# Designing a minibinder against a flavodoxin-like domain

The surface covered by this binder consisted of one face of a helix, the end of another, and the loops around them. It belonged to a flavodoxin-like domain-containing protein from Gammaproteobacteria, and the sequence used may be a single domain of that protein.

Target sequence: MAIIKLLTGSVYGTAEAVATEVQVALEQAGHTVIKAEGLNAVLRDGADAVLVCTSTTGQGDLPDNLQPLYHELKERFPLLGHLAYGIIALGDSSYGDTYCGGGRLMDELLMELTAKRIAEPLFIDACETASPETIAVPWAVEWANQL

The 76-residue starting minibinder: MSPEAKVEKMGKERLEKLAKKYNLSREKDKELFDKMQDNFDGKVEMLKEKGDLDNLEEKLESFIDKIFKSLEEELQ

Backbone model:
Amino acid sequence: MAIIKLLTGSVYGTAEAVATEVQVALEQAGHTVIKAEGLNAVLRDGADAVLVCTSTTGQGDLPDNLQPLYHELKERFPLLGHLAYGIIALGDSSYGDTYCGGGRLMDELLMELTAKRIAEPLFIDACETASPETIAVPWAVEWANQL
Amino acid sequence: MSPEAKVEKMGKERLEKLAKKYNLSREKDKELFDKMQDNFDGKVEMLKEKGDLDNLEEKLESFIDKIFKSLEEELQ
């Protein structure tokens, strides 16, 4: 059983809907899932991991609700060696170089802050996947089993 | 000596000095050494995956500097 902070970045609700399904599955697997906002997602408060579920803007950036956290973490540079992390990135493959850019930004940031990268990020093409949760849920359960 | 090995050696020397400065236990010193090695290896691999190899030594030095700054702030 792990204590997992769930951090969601969403523009149109898709990533939040996926995160809700992931939370249900992780709780059914016996984990504790805490929805987190801002710096609470990375506090040294007994959590084992942070799971980021985020979409990407059309410019390849993080959604607005995650941008302040991203910049604050880059500025403060807290060491997150107490956390493992996972990334569920939603994107649109038609954007080419900016595909899943929001998730890629978070992956790079958390690794630089010394969080433990225990799995490759999951990249989901939201344009070709009607039900992204069907991909994200089994991935998240397997990721959490490594905790 | 490769840029990676050069910066890795510098980081190990800095950790030894930090361990003495803050009188770290053997267990804490080993914990930090293992974590720093993992973080360094991860940064090298991420730079290679992105093909971001121009000025590799300087990029790795900057990374190490940030980590030690934050670590020293935590130990104070």
């Amino acid at each position: 059983m792990a204590i997992i902070k769930l951090l969601t970045g969403s523009v149109y609700g898709t990533a939040e809907a996926v995160a809700t399904e992931v939370q249900v599955a992780l709780e059914q697997a016996g984990h504790t899932v805490i929805k987190a906002e801002g710096l609470n997602a990375v506090l040294r408060d007994g959590a084992d991991a942070v799971l980021v579920c985020t979409s990407t803007t059309g410019q390849g950036d993080l959604p607005d609700n995650l941008q302040p956290l991203y910049h604050e973490l880059k500025e403060r540079f807290p060491l997150l060696g107490h956390l493992a992390y996972g990334i569920i990135a939603l994107g649109d493959s038609s954007y080419g170089d900016t595909y899943c850019g929001g998730g890629r930004l978070m992956d790079e940031l958390l690794m630089e802050l010394t969080a433990k990268r225990i799995a490759e990020p999951l990249f989901i093409d939201a344009c070709e996947t009607a039900s992204p949760e069907t991909i994200a849920v089994p991935w998240a359960v397997e990721w959490a089993n490594q905790l | 000596m490769s840029p990676e090995a050069k910066v890795e050696k510098m980081g190990k020397e800095r950790l030894e000095k930090l361990a003495k400065k803050y009188n770290l236990s053997r267990e804490k010193d080993k914990e930090l050494f293992d974590k720093m090695q993992d973080n360094f290896d991860g940064k090298v691999e991420m730079l290679k995956e992105k093909g971001d190899l121009d000025n590799l030594e300087e990029k790795l030095e900057s990374f190490i500097d940030k980590i030690f700054k934050s670590l020293e702030e935590e130990l104070q």

On the target, Asp107, Glu108, Met111 and Glu112 formed the helical face, and Arg76 lay in the other helix. The loops supplied Arg44, Phe77, Leu79, Gly81, Thr114 and Arg117.

Every structure and outcome here was predicted by computer, and no binding was measured. Each variant was made from the best design up to that point, called the template, and compared with it. All swaps were in the binder.

## The binder's second and third helices

The first variant carried S70G in helix 3. The starting design could not be placed reliably on the target, so Ser70 had no known partners. The variant was predicted to bind worse, and its position remained uncertain too. Glycine tends to destabilize helices, which may have contributed, but there were no contacts from which to judge.

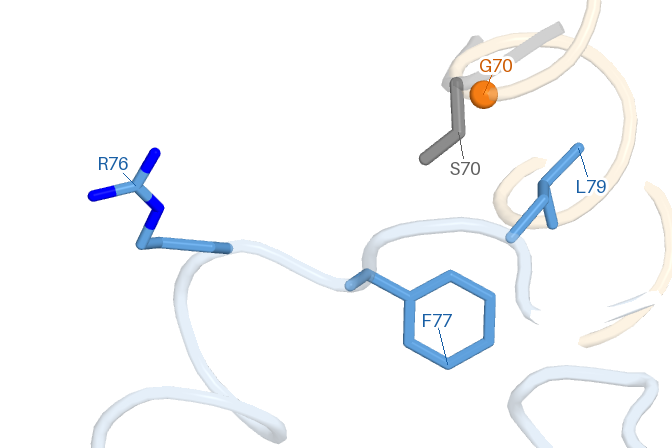
S70G near target Arg76, Phe77 and Leu79, with the old side chain in gray, the new one in orange and target residues in blue. Only one of the repeated predictions is pictured each time, with dashes for its possible hydrogen bonds; only those that persist from model to model count as bonds in the text.

The swap M46Q put a polar amide in helix 2, replacing a methionine whose contacts were likewise unknown. Predicted binding was weaker. This variant also lacked a dependable binding mode, leaving the result unexplained.

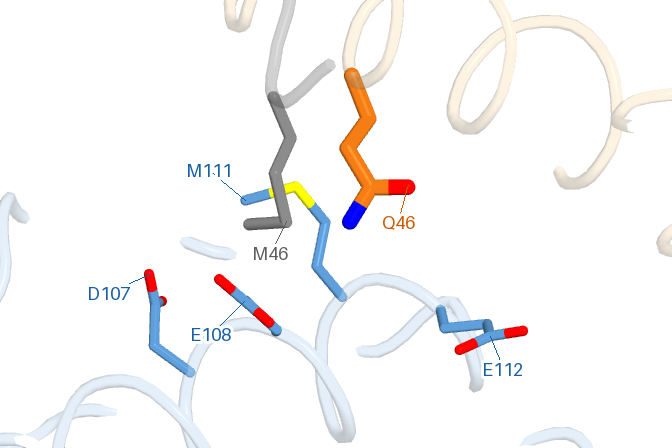
M46Q with target Asp107, Glu108, Met111 and Glu112.

Also in helix 2, N39A shortened an asparagine to which no contacts could yet be assigned. The predicted effect was positive, and the variant became the template. The binder now took up a defined position, with Ala39 grazing target Met111 and Thr114. Alanine favors helices more than asparagine does, and its small nonpolar side chain probably let helix 2 approach without burying an amide.

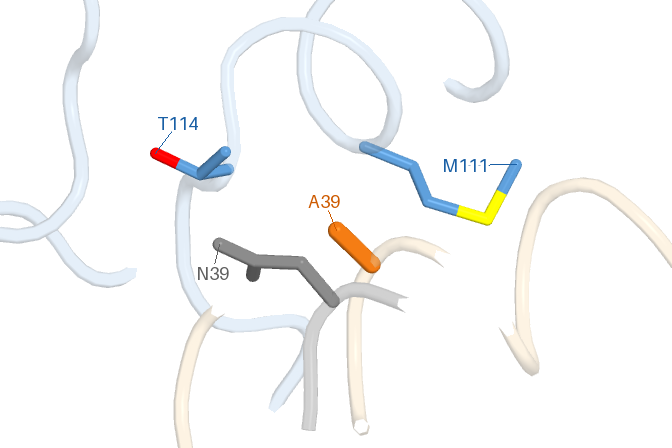
N39A with target Met111 and Thr114.

## The target's acidic helix and its neighboring loops

The next variant combined M46K in helix 2 with K69R in helix 3. Met46 had rested against target Glu108 and Met111, while Lys69 had no lasting contact with the target. The pair was computed to be favorable, and both swaps were carried forward. Lys46 formed a salt bridge with target Asp107, despite coming close to the like charge of target Arg117. Arg69 found no steady partner. The new charge pair was the likelier source of the gain, although the two swaps were not tested separately.

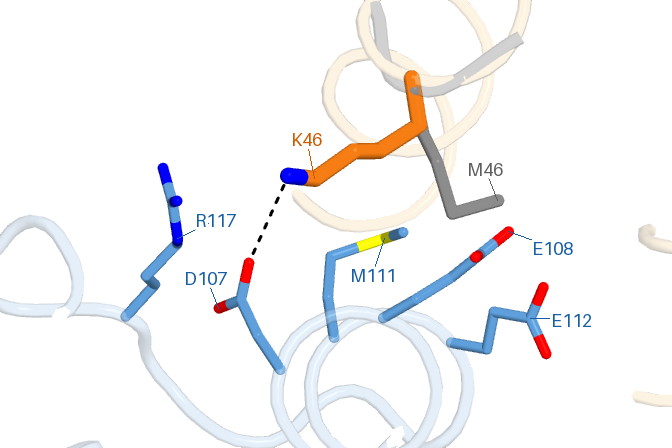
M46K with target Asp107, Glu108, Met111, Glu112 and Arg117.

G42A in helix 2 was then paired with I67A in helix 3. Gly42 had just reached target Met111, and Ile67 had lightly touched target Phe77, Leu79, Glu112 and Thr114. This variant was expected to be a much weaker binder and was discarded. It no longer had a reliable position on the target. An added methyl group might have crowded one helix against the target, or a shortened side chain might have left a gap under the other.

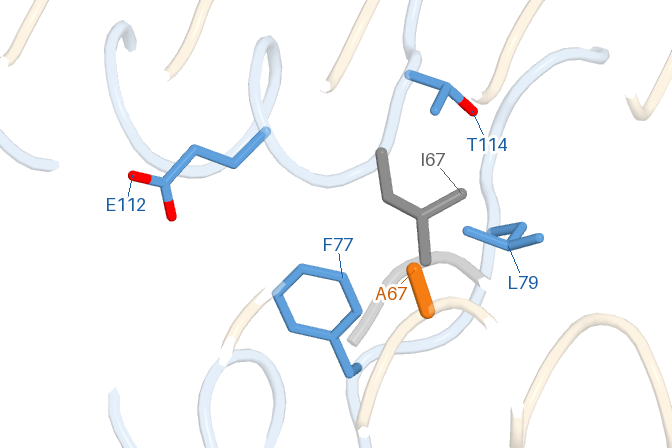
I67A with target Phe77, Leu79, Glu112 and Thr114.

Another variant joined I67A to E73Y, also in helix 3. Ile67 had the same light contacts, whereas Glu73 made no consistent contact. The predicted effect was strongly negative, and the binding mode again became uncertain. The swap shared with the previous variant cast suspicion on I67A, without clearing the tyrosine.

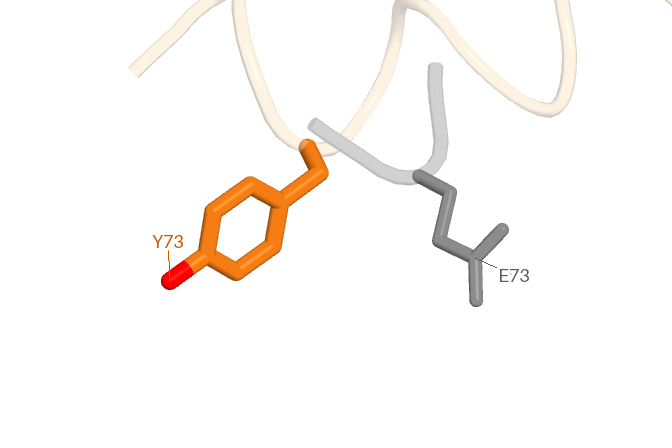
E73Y, with the variant laid onto the earlier design's pose and no target residue near enough to be drawn.

In helix 2, K50R exchanged one basic residue for another at a position where lysine had formed a salt bridge with target Glu108. The variant was predicted to bind better and became the template. Arg50 kept the same bridge. Its broad guanidinium group may have met the carboxylate more favorably in this setting, but the contacts themselves did not explain the gain.

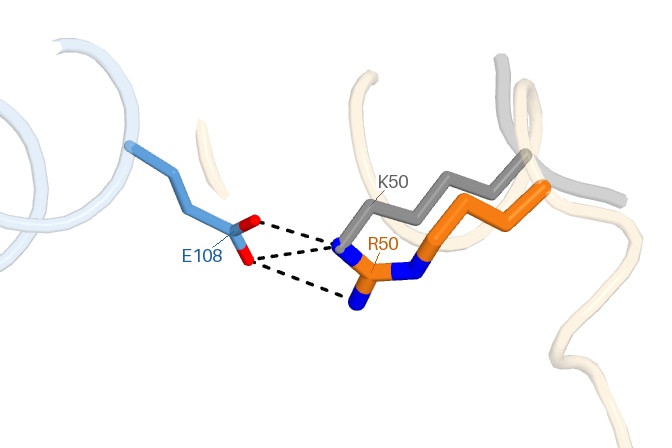
K50R with target Glu108.

G42A and E73Y were next made together. Gly42 had been in faint contact with target Met111, and Glu73 still had no steady partner. Predicted binding was much weaker, so the template stayed. The variant could not be placed with confidence even though Ile67 was intact, showing that at least one of these swaps was also poorly tolerated. Crowding at position 42 was plausible, since glycine allows a closer approach than any other residue.

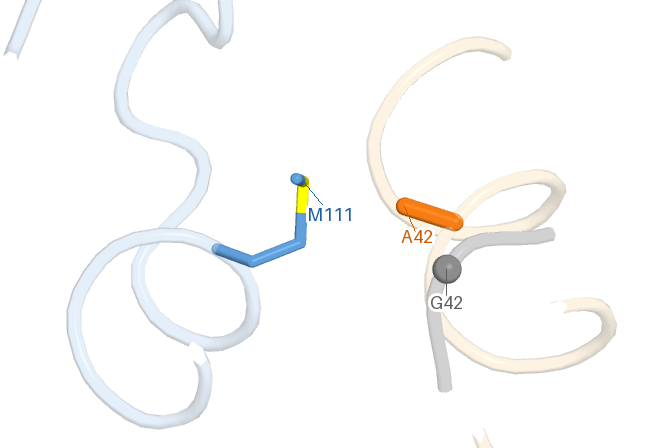
G42A with target Met111.

The single swap K46Q replaced the lysine that had paired with target Asp107, lain against Glu108 and approached Arg117. It was computed to be highly unfavorable, and no defined binding mode survived. Glutamine can form hydrogen bonds, but it is shorter than lysine and uncharged. Because lysine had also replaced the neutral methionine in an improved variant, the simplest inference was that attraction to Asp107 outweighed repulsion from Arg117.

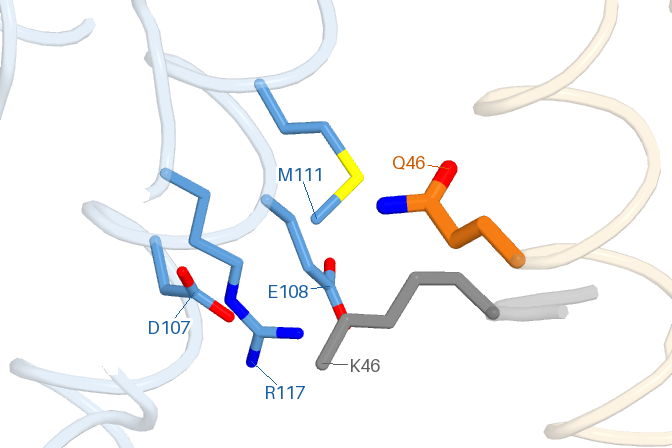
K46Q with target Asp107, Glu108, Met111 and Arg117.

The combination of I67A and E73Y was repeated, now on the template containing Arg50. Ile67 had still been brushing target Phe77, Leu79, Glu112 and Thr114, with Glu73 making no regular contact. The variant was predicted to bind far worse and had no reliable placement. Arginine in helix 2 evidently could not make up for these swaps in helix 3.

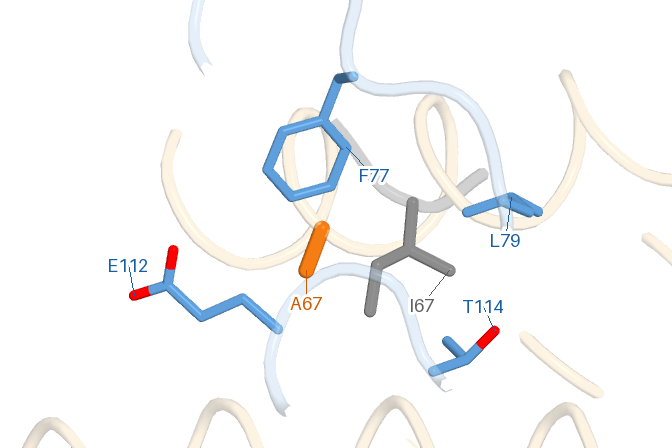
I67A, with the variant laid onto the earlier design's pose, beside target Phe77, Leu79, Glu112 and Thr114.

K46Q was then combined with E73Y. Lys46 had bridged to target Asp107, close to Glu108 and Arg117, and Glu73 had no fixed partner. The predicted effect was again strongly negative, with the binder's position left uncertain. K46Q had done as much alone, so this variant showed only that the tyrosine offered no rescue.

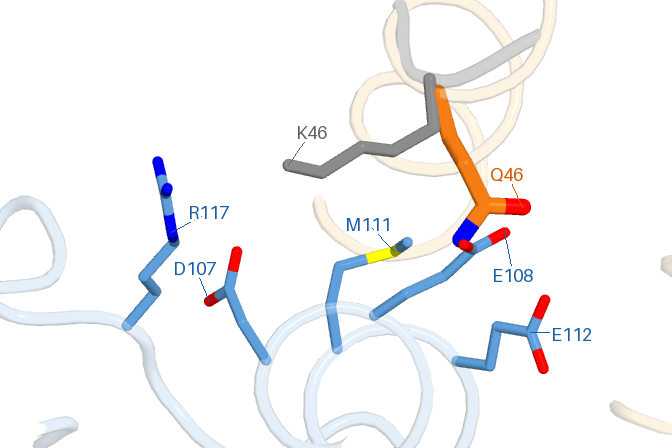
K46Q, with the variant laid onto the earlier design's pose, beside target Asp107, Glu108, Met111, Glu112 and Arg117.

## The target loop at Phe77 and Leu79

S70G was applied to the current template, in which Ser70 made a hydrogen bond to the backbone of target Phe77 and sat against Leu79. The variant was expected to be a far weaker binder, and it lost its defined position. Glycine has no hydroxyl to offer the backbone and no side chain to lay against the leucine. It may also have loosened helix 3, which would fit the earlier result in the starting design.

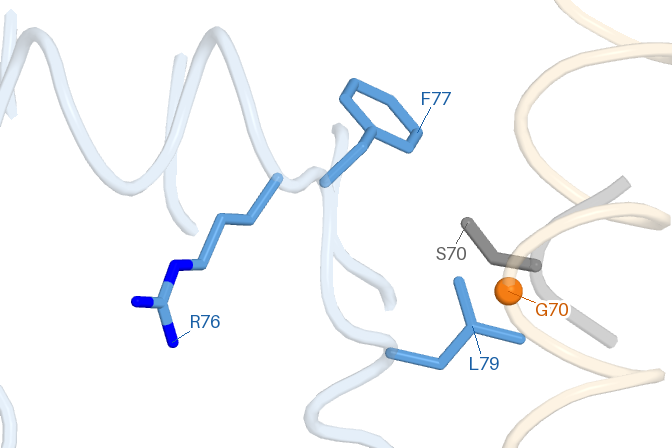
S70G with target Arg76, Phe77 and Leu79.

I67A was next tested alone, trimming the side chain that had skimmed target Phe77, Leu79, Glu112 and Thr114. Predicted binding was far weaker, and the model could not settle on a binding mode. This swap was therefore sufficient to account for the losses in the earlier pairs that contained it. Although its contacts looked light, the branched isoleucine probably filled a hydrophobic space between the two proteins that alanine could not.

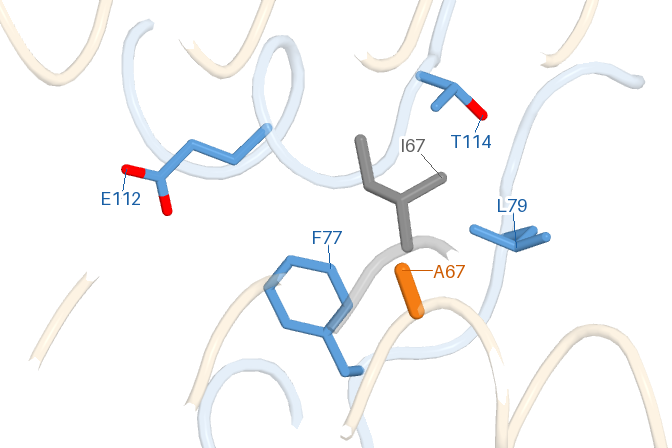
I67A with target Phe77, Leu79, Glu112 and Thr114.

A further variant carried R50L in helix 2 and L71I in helix 3. Arg50 had formed the salt bridge with target Glu108, and Leu71 had leaned on target Leu79. The combination was computed to be very unfavorable and was dropped. No trustworthy placement remained. Leucine cannot pair with a carboxylate, while isoleucine branches closer to the backbone than leucine and might have fitted Leu79 less well. Either swap, or both, could have been responsible.

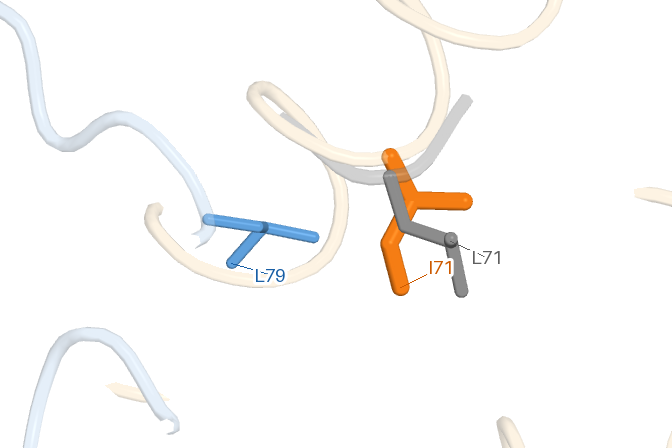
L71I with target Leu79.

## Target Gly81 and the surrounding surface

Two swaps in helix 2, K35Q and R50K, were made together. Lys35 had lain against target Gly81 and donated a hydrogen bond to its backbone, while Arg50 had paired with target Glu108. The variant was predicted to bind better and took over as the template.

Gln35 stayed against Gly81 without the hydrogen bond, and the restored Lys50 kept the bridge to Glu108. Elsewhere, binder Lys43 lost its own salt bridge with Glu108. These contacts did not account for the gain. Since arginine had earlier outperformed lysine at position 50, Gln35 was the more plausible contributor, but it was never tested alone.

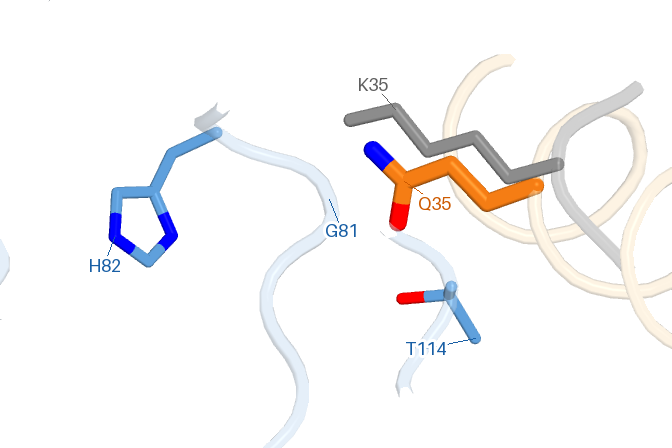
K35Q with target Gly81, His82 and Thr114.

Q35K was then paired with G42A. Gln35 had rested on target Gly81, and Gly42 had only grazed target Met111. The predicted effect was strongly negative, so neither swap was kept. This time the binder held a defined position: Lys35 regained its hydrogen bond to the Gly81 backbone, and Ala42 pressed against Met111. However, binder Ala39 lost its packing against target Thr114. The extra methyl group may have propped helix 2 away from the surface, consistent with the poor showing of every variant containing G42A, though the return of Lys35 could also have contributed.

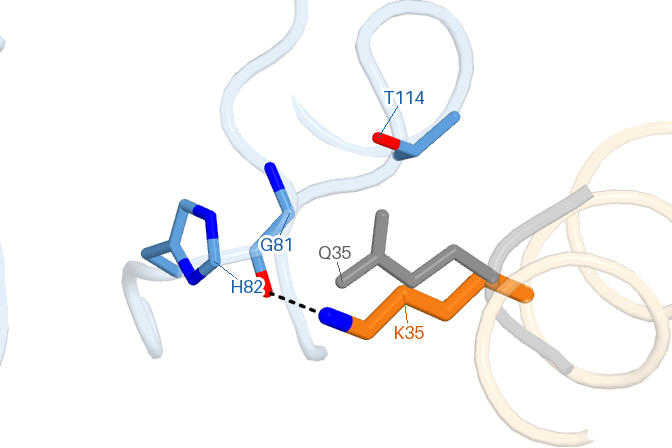
Q35K with target Gly81, His82 and Thr114.

M1Q, in the loop at the binder's N-terminus, was combined with I67A. Met1 had no persistent contact with the target, whereas Ile67 now sat squarely against target Phe77 and Leu79. The variant was expected to be a much weaker binder, and its placement was unreliable. Loss of the isoleucine's hydrophobic contact was the likely cause, given the effect of I67A alone.

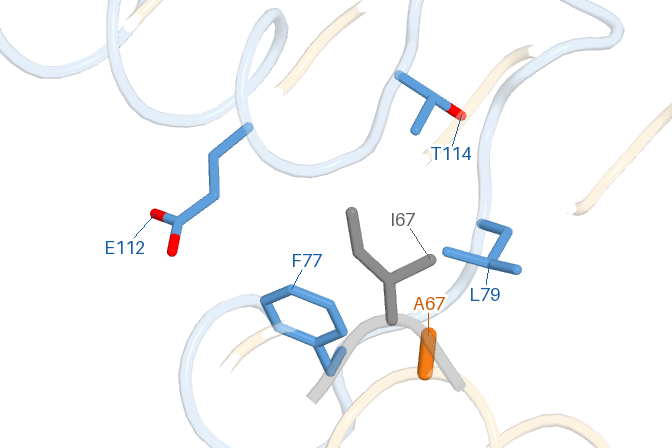
I67A with target Phe77, Leu79, Glu112 and Thr114.

## The interface as a whole

The best design was the template produced by K35Q and R50K. It differed from the start by K35Q, N39A, M46K and K69R, with position 50 back at its original lysine. It was predicted to bind far better than the starting design, and its interface was modelled with confidence.

Final sequence: MSPEAKVEKMGKERLEKLAKKYNLSREKDKELFDQMQDAFDGKVEKLKEKGDLDNLEEKLESFIDKIFRSLEEELQ

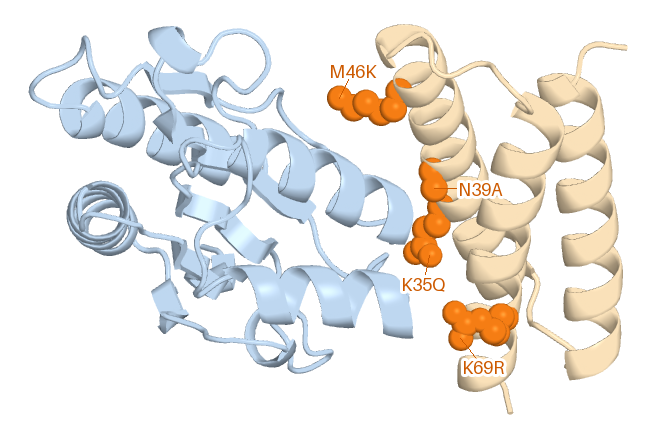
The final complex, with the target in pale blue, the binder in pale orange and the side chains that differ from the start as orange spheres.

Along binder helix 2, the predictions favored positive charges facing the target's acidic helix. Lys46 paired with target Asp107, Lys50 with Glu108, and Lys43 with Glu112. The evidence was clearest at position 46, while both lysine and arginine served at position 50. Earlier in the helix, the predictions favored small residues, with Ala39 against target Thr114 and Gly42 beside Met111. A neutral Gln35 rested on target Gly81.

Along helix 3, they favored hydrophobic side chains covering target Phe77 and Leu79, especially Ile67, together with Ser70 to hydrogen-bond to the Phe77 backbone. Binder Phe63 and Lys66 also lay against Phe77, Leu71 met Leu79, and Glu74 formed a salt bridge with target Arg44. Of these supporting positions only 71 was varied, and never alone.

The predictions argued most clearly against replacing Lys46 with glutamine, shrinking Ile67 to alanine, or replacing Ser70 with glycine. G42A, E73Y, R50L and L71I appeared only in unfavorable combinations, so they warranted caution without being individually proven harmful.